# Nanobody substitutions against a PqqD family chaperone

The target was a bacterial PqqD family chaperone from lasso peptide biosynthesis. The site combined a stretch of beta strand, whose backbone offered hydrogen bonds, with neighbouring helices that carried both hydrophobic and acidic side chains.

Target sequence: MTPLKTNLLALHAVVVATQGQISSNLAGEAVILDLASGVYYGLNEVGAKIWHLIQQPCTIQTIQQSLLQEYDVEPEICTQDLLQLLQELQAAGLINISHETPA

Starting nanobody: ELQLVESGGGLVQAGGSLTVSCAASGRTLSDFALGWSRQAPGKERELVAGISSSGRTKYADSVKGRFTISRDNAKNTLYLQMNSLKPEDTAMYYCAAGNPYLFLYPALDMYIYWGQGTQVTVSG

A model of the two together, with the target as the first chain:
Amino acid sequence: MTPLKTNLLALHAVVVATQGQISSNLAGEAVILDLASGVYYGLNEVGAKIWHLIQQPCTIQTIQQSLLQEYDVEPEICTQDLLQLLQELQAAGLINISHETPA
Amino acid sequence: ELQLVESGGGLVQAGGSLTVSCAASGRTLSDFALGWSRQAPGKERELVAGISSSGRTKYADSVKGRFTISRDNAKNTLYLQMNSLKPEDTAMYYCAAGNPYLFLYPALDMYIYWGQGTQVTVSG
């Protein structure tokens, strides 16, 4: 198993949710329906916070800093879990990740 | 690194009950989305039960009403209680964990940590 490593260049990448899904937020959790596949994704409270932040273009660094500021978590573990979540969401077609900053 | 070790498998008569366990180390299970899958010889692995970090559960239709997934966060252990066992439940049972921020997984490929498995054999 090869874990995803933190890369300073990766932290500048910009993440935004794609079009073509419906999501809702209830009691701090989020559920995402991918309209093309009909598949549901459930995000717990922290995941829902991430999902909220990326409804507009947002750097991975900004997401990371928001999580560390709001939650009492180990920074390295938080970053590993964040990067892995983003990789999974990208593979599912739910987000776009780009290396160009917004103008 | 999260590590998962299953135990409690064995031979049981049809109609009987068995509990399998999954002990975790390296990280706390309480944040993870967790599940049990099984694989019979010559068949593809299938998800049979899942439990979210908040405690929500989901079951495959083939085991609904017979299997119960649960966890004990103090013992860092995941359980699968299997009742009314049938010969078709014979399989290697694996515990699995997915990203801590997800509670609902649509497919097995979103689980990233896996145990080695424990064999359950149902005779009769």

All structures and outcomes here were computed predictions, with no experimental check. Each variant was built on the parent sequence, meaning the best design up to that point. Numbering runs sequentially along each chain and follows no antibody scheme.

## CDR3 across the strand and helices

The first variant carried L104->S in CDR3, where the leucine only grazed target G42. Predicted affinity following the substitution turned out about the same, and the parent sequence was kept. Serine grazed G42 too, suggesting that the leucine side chain had contributed little.

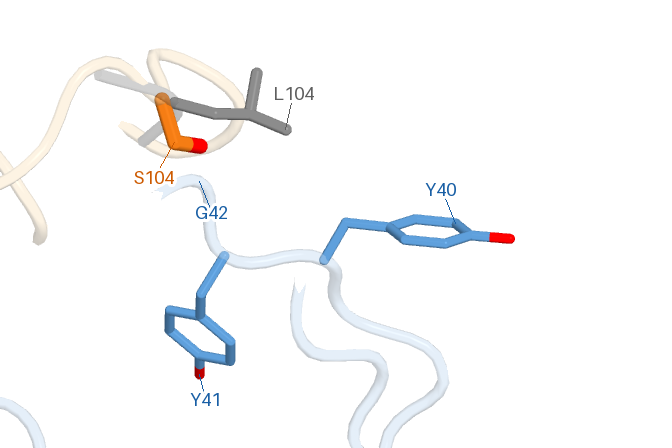
L104->S near target Y40, Y41 and G42, with the old side chain in gray, the new one in orange and target residues in blue. Only one of the repeated predictions is pictured each time, with dashes for its possible hydrogen bonds; the text goes by what most predictions agree on, which may be fewer bonds.

Y101->N replaced a CDR3 tyrosine that lay against target V46, G47, I50, D81 and L85 and shared a backbone hydrogen bond with N44. The effect on predicted binding was strongly negative. The nanobody could no longer be placed reliably, probably because a small polar amide could not cover that largely hydrophobic helical surface.

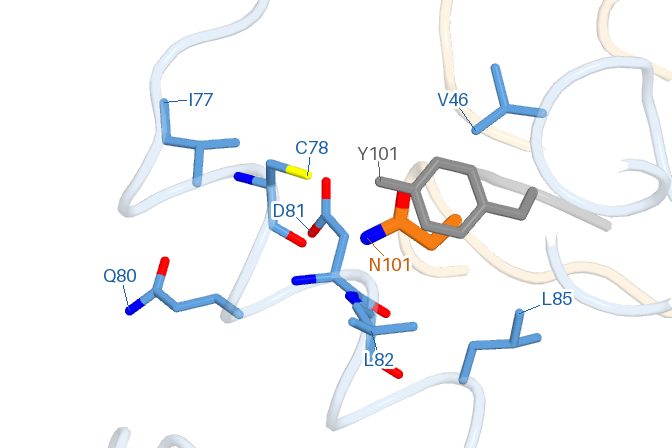
Y101->N, overlaid on the parent's pose, with target V46, C78, D81, L82 and L85.

Y101->V put a hydrophobic residue in place of the same helix-facing ring. It left the nanobody a much weaker binder in the prediction. Again no dependable complex emerged, so hydrophobicity alone seemed insufficient without the reach and broad face of tyrosine.

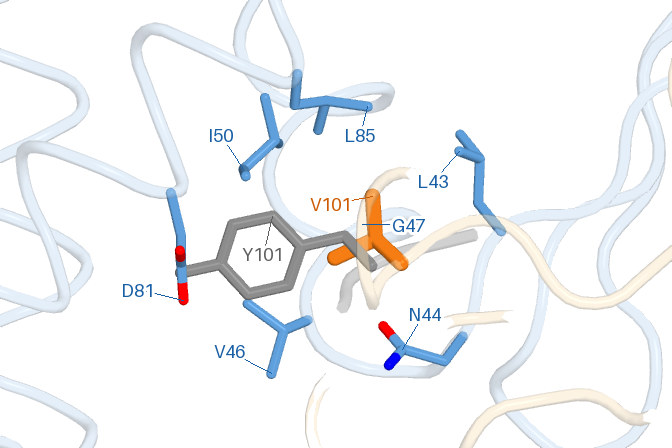
Y101->V among target N44, V46, G47, I50, D81 and L85.

F103->L and I112->V came together in CDR3. The phenylalanine had touched target E29, G42, L43 and N44 and paired with the G42 backbone, while the isoleucine had rested on target Q84. Compared with the parent sequence, the pair was predicted to roughly preserve affinity, and it was not carried forward. Leucine kept the phenylalanine's contacts and valine reached target E88 as well as Q84, but binder L102 lost target L43. Smaller side chains appeared tolerable here, at least in combination.

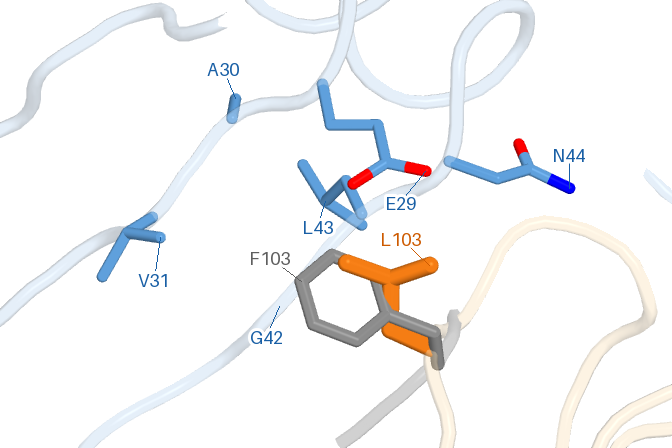
F103->L beside target E29, G42, L43 and N44.

Y113->M changed a residue at the end of CDR3 that had no consistent target contact. Computed affinity turned out lower, and the binding mode became uncertain. The parent's contacts did not explain the loss, though the ring may have supported the base of the loop.

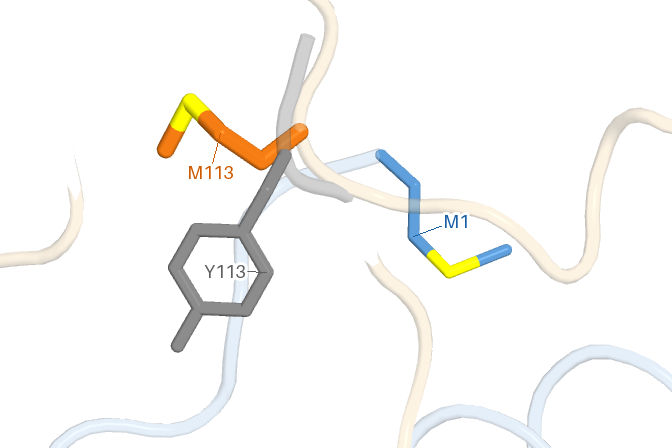
Y113->M, shown with target M1.

P100->V removed a CDR3 proline that leaned on target D81 and hydrogen-bonded through its backbone to target N44. The modelled effect on binding was severely negative, with no trustworthy placement of the nanobody. Proline restricts backbone rotation, so it plausibly held the adjacent binder Y101 in position.

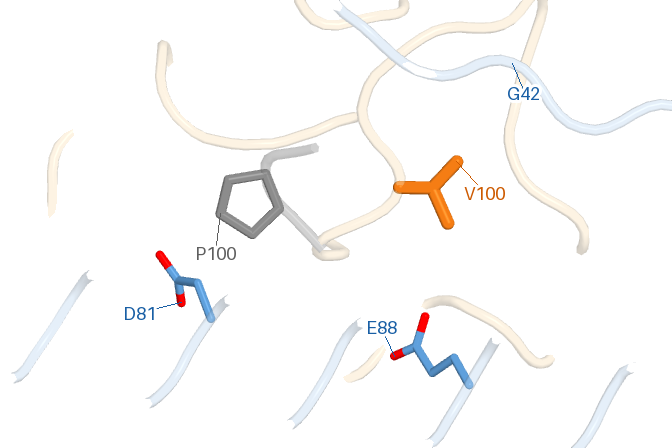
P100->V, overlaid on the parent's pose, with target G42, D81 and E88.

The next variant combined L102->R and Y105->M in CDR3. The leucine had sat against target L43 and L85, whereas the tyrosine had no lasting partner. Together they left the nanobody a far weaker predicted binder, without a well-defined complex. Placing a charge between two target leucines was the likelier cause, although neither substitution was tried alone.

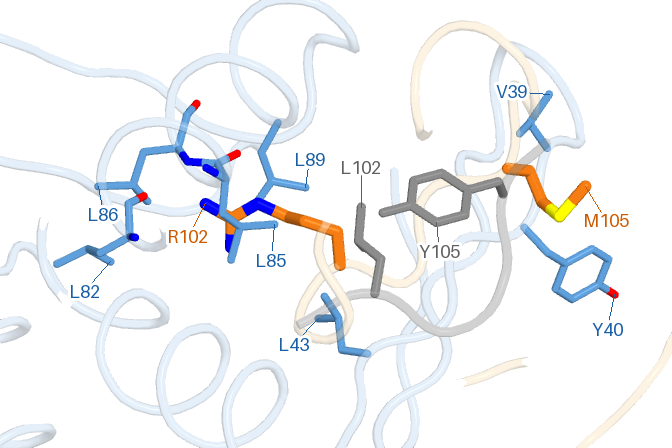
L102->R and Y105->M, overlaid on the parent's pose, with target V39, Y40, L43, L85 and L89.

Y105->V changed only that tyrosine, which lacked a stable target contact. It was predicted to enhance affinity, and the variant became the parent sequence. Valine made no steady contact either, and binder L102 lost target L43, so the contacts offered no clear explanation. A beta-branched residue may have favored an extended backbone near the target strand.

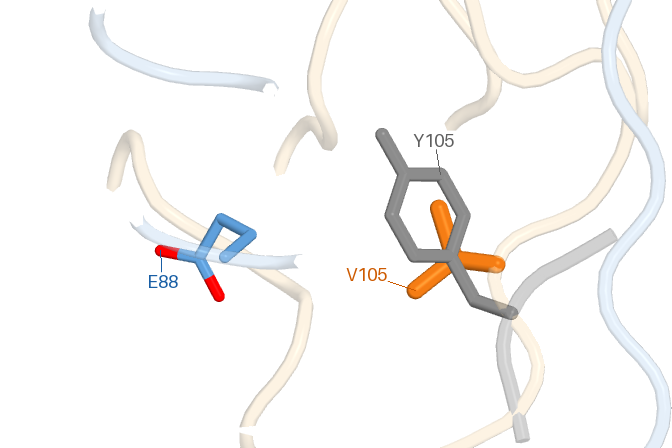
Y105->V, shown with target E88.

## Along the target helix from D81 to E88

N99->D altered a CDR3 asparagine that hydrogen-bonded to the backbone of target D81 and touched L85. Predicted affinity turned out far lower, and no reliable pose was found. Aspartate has nearly the same shape but cannot donate that hydrogen bond, and its charge was probably unwelcome beside D81.

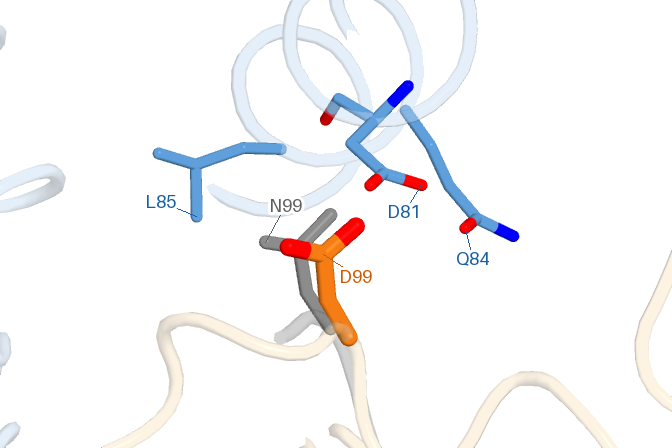
N99->D, overlaid on the parent's pose, with target D81, Q84 and L85.

Y101->V was then made in the parent carrying V105, again removing the ring from target V46, G47, I50, D81 and L85. Its effect on computed binding was strongly negative. The complex was once more unresolved, suggesting that the need for a large side chain had survived the change at binder position 105.

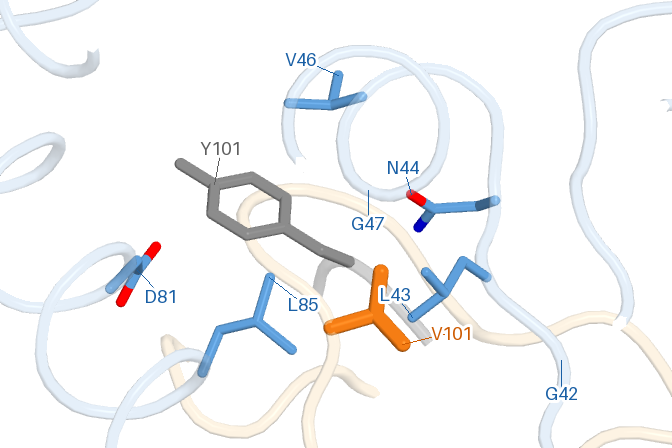
Y101->V with target L43, N44, V46, G47, D81 and L85.

Y113->W replaced a tyrosine that, in this parent, hydrogen-bonded to target Q84. The substitution left a nanobody expected to bind much more weakly, with no settled orientation. Tryptophan is bulkier and lacks the hydroxyl. Since methionine had also fared worse before that bond appeared, tyrosine's particular shape may have mattered as well.

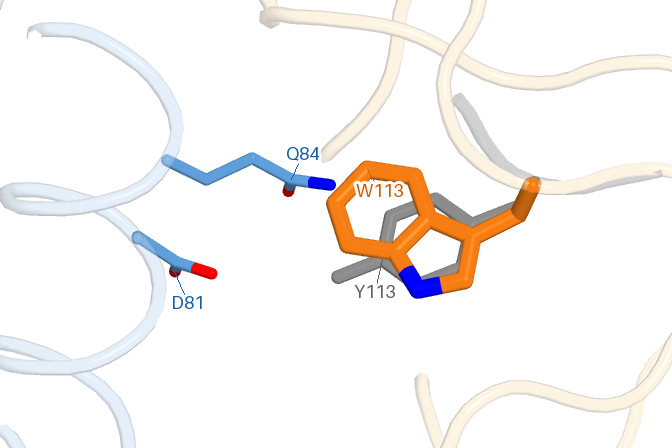
Y113->W, overlaid on the parent's pose, beside target D81 and Q84.

R27->H in CDR1 was paired with I112->H in CDR3. The arginine had formed a salt bridge with target D81, and the isoleucine had lain against target Q84 and E88. The pair was predicted to reduce affinity sharply, and no convincing complex formed. Histidine is shorter than arginine and mostly neutral, so a lost salt bridge was plausible, but the two effects could not be separated.

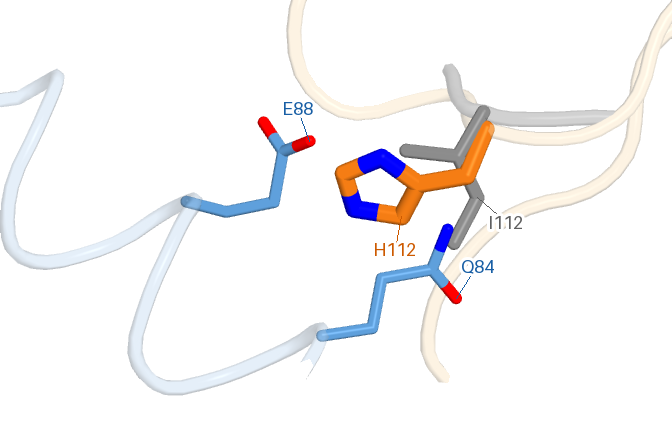
I112->H, overlaid on the parent's pose, beside target Q84 and E88.

L102->I moved the branch point of a side chain that touched target L85. Modelled affinity turned out lower. Isoleucine still touched L85, so no lost contact accounted for this. Branching nearer the backbone may have made the fit less snug.

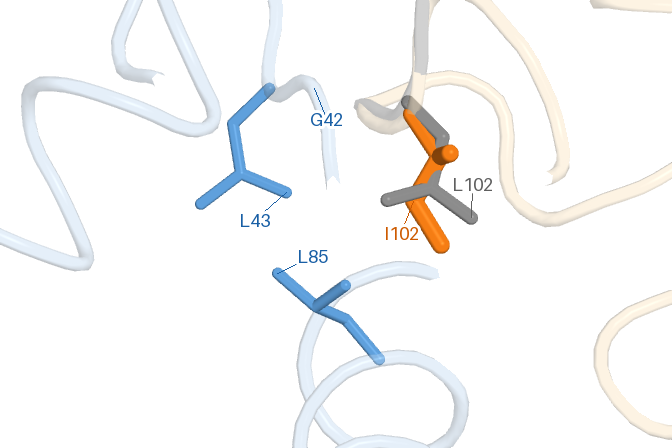
L102->I near target G42, L43 and L85.

N99->K and M110->K introduced two lysines into CDR3. The asparagine had engaged target L85 and the D81 backbone, and the methionine had rested on target Y41 and E88. The predicted effect on binding was heavily negative, and the nanobody's position became unclear. Nearby acidic residues apparently could not compensate for disturbed hydrogen bonding or packing, though either lysine might have been responsible.

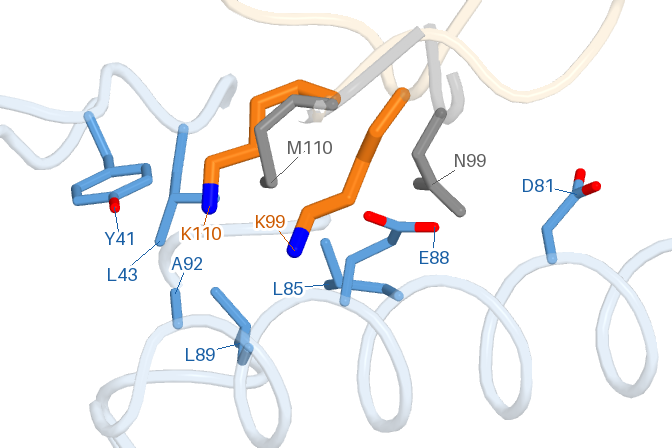
N99->K and M110->K, overlaid on the parent's pose, with target Y41, D81, L85 and E88.

N99->G with I112->P removed the same amide from target D81 and L85, along with the isoleucine that met target Q84 and E88. This left a much weaker binder by computation, lacking a credible bound arrangement. Glycine loosens a backbone and proline constrains it, so either could have distorted CDR3 besides giving up contacts.

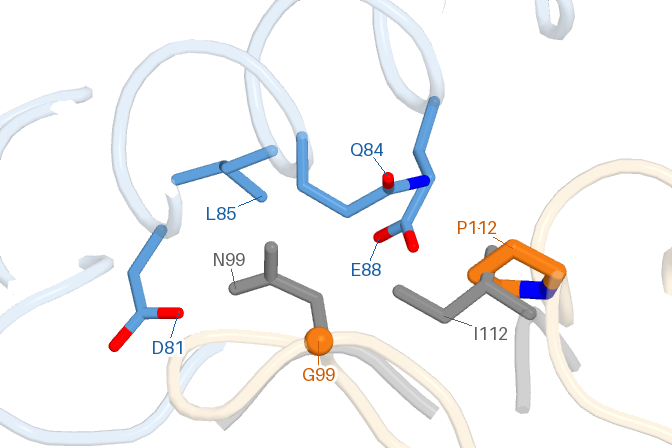
N99->G and I112->P facing target D81, Q84, L85 and E88.

## The target strand and the loops around it

F103->S exchanged the ring that touched target E29, G42, L43 and N44 for a small hydroxyl side chain. Compared with the parent sequence, it was predicted to enhance affinity greatly, and it was carried forward. Serine kept the backbone pairing with G42 and the contacts with G42 and L43, and added a hydrogen bond to the G42 backbone. Binder Y113 lost its bond to target Q84. The strand edge seemed to prefer a polar partner, which neither phenylalanine nor leucine could supply from its side chain.

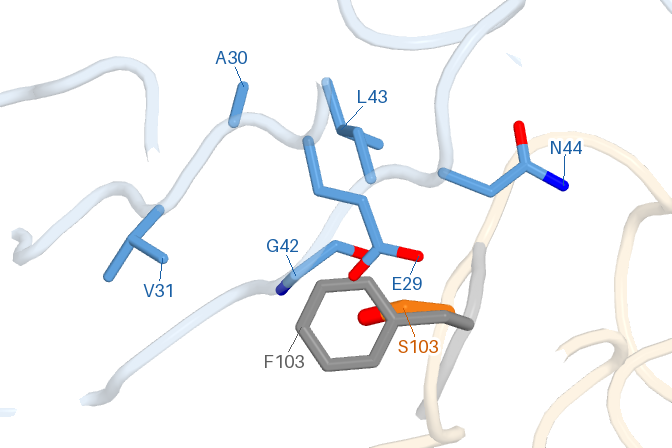
F103->S beside target E29, G42, L43 and N44.

S53->R in CDR2 came with N99->Y in CDR3. The serine only brushed target N44 in this parent, while the asparagine still met target D81 and L85. Predicted affinity turned out far lower, and the complex could not be modelled with confidence. Either larger residue might have crowded the interface. Every variant that replaced binder N99 had fared badly, although only aspartate was tested alone.

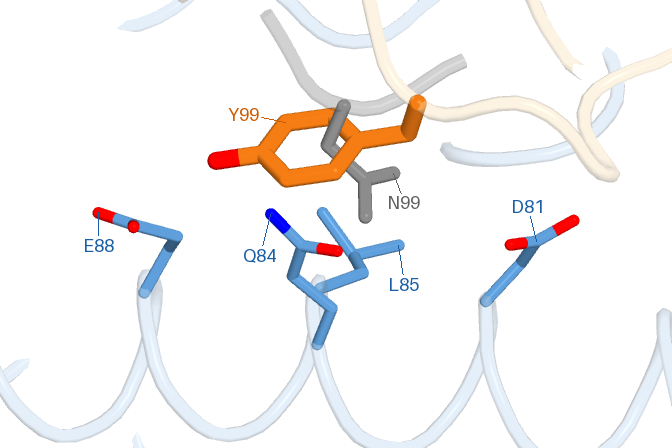
N99->Y facing target D81, Q84, L85 and E88.

G98->L and P106->D were made together in CDR3, where the glycine had no regular target contact and the proline rested on target Y41. Their effect on computed binding was positive, and both entered the parent sequence. Leucine made no steady contact, while aspartate paired backbone to backbone with target Y40. Binder L104 gained a backbone bond with target G42, V105 reached target Y41, and L102 regained target L43. Meanwhile binder Y101 lost target G47, and S103 lost its extra bond to G42. Proline lacks a backbone NH, so replacing it plausibly extended the strand pairing, but the leucine may also have helped shape the loop.

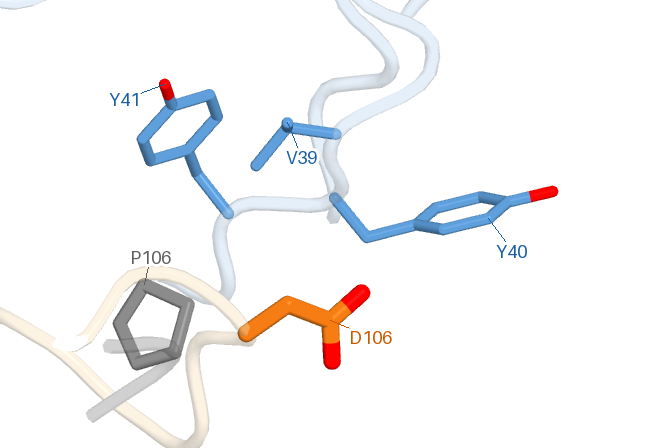
P106->D alongside target V39, Y40 and Y41.

R56->N in CDR2 accompanied A107->T in CDR3. The arginine had formed a salt bridge with target E29, and the alanine had scarcely reached target V39. The pair left the nanobody a stronger predicted binder, and both were kept. Asparagine had no persistent target contact, whereas threonine settled against target V39 and Y41. The added packing may have outweighed the salt bridge, though neither substitution was isolated.

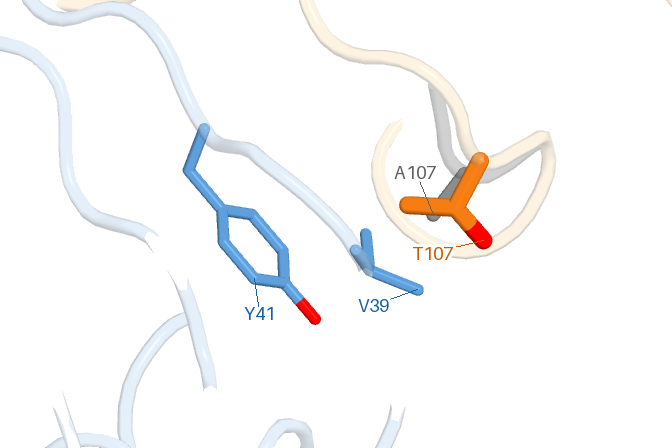
A107->T beside target V39 and Y41.

## The interface as a whole

That last variant was the best overall, with far better predicted binding than the start and a confidently modelled interface. It carried R56->N, G98->L, F103->S, Y105->V, P106->D and A107->T.

Final nanobody: ELQLVESGGGLVQAGGSLTVSCAASGRTLSDFALGWSRQAPGKERELVAGISSSGNTKYADSVKGRFTISRDNAKNTLYLQMNSLKPEDTAMYYCAALNPYLSLVDTLDMYIYWGQGTQVTVSG

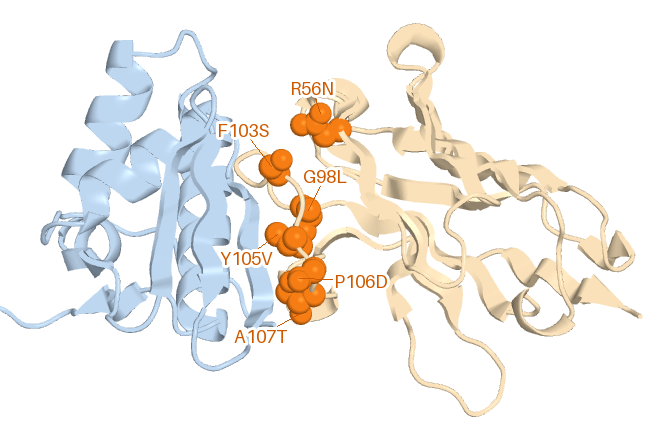
The final complex, with the target in pale blue, the nanobody in pale orange and side chains that differ from the start as orange spheres.

Against the helices, the predictions favored a large aromatic tyrosine at binder position 101, flanked by a rigid proline at 100 and a leucine at 102 facing target L43 and L85. They also favored a neutral hydrogen bond donor, asparagine, at 99. Around this core, the best design kept R27 paired with target D81, M110 against target Y41 and E88, I112 against target Q84 and E88, and Y113 bonded to target Q84.

Along the target strand from V39 to G42, the predictions favored a CDR3 backbone free to pair, with a small polar serine at binder position 103 and valine at 105. Aspartate at 106 and threonine at 107 were favored too, each as part of a double substitution, while the side chain at 104 seemed to matter little when tested.

The changes to avoid, by these predictions, were shrinking binder Y101, replacing P100 or Y113, altering the branching of L102 and making position 99 acidic. Variants that added positive charge at binder positions 99, 102 or 110 also fared poorly despite the acidic helix nearby, though that evidence came only from paired substitutions.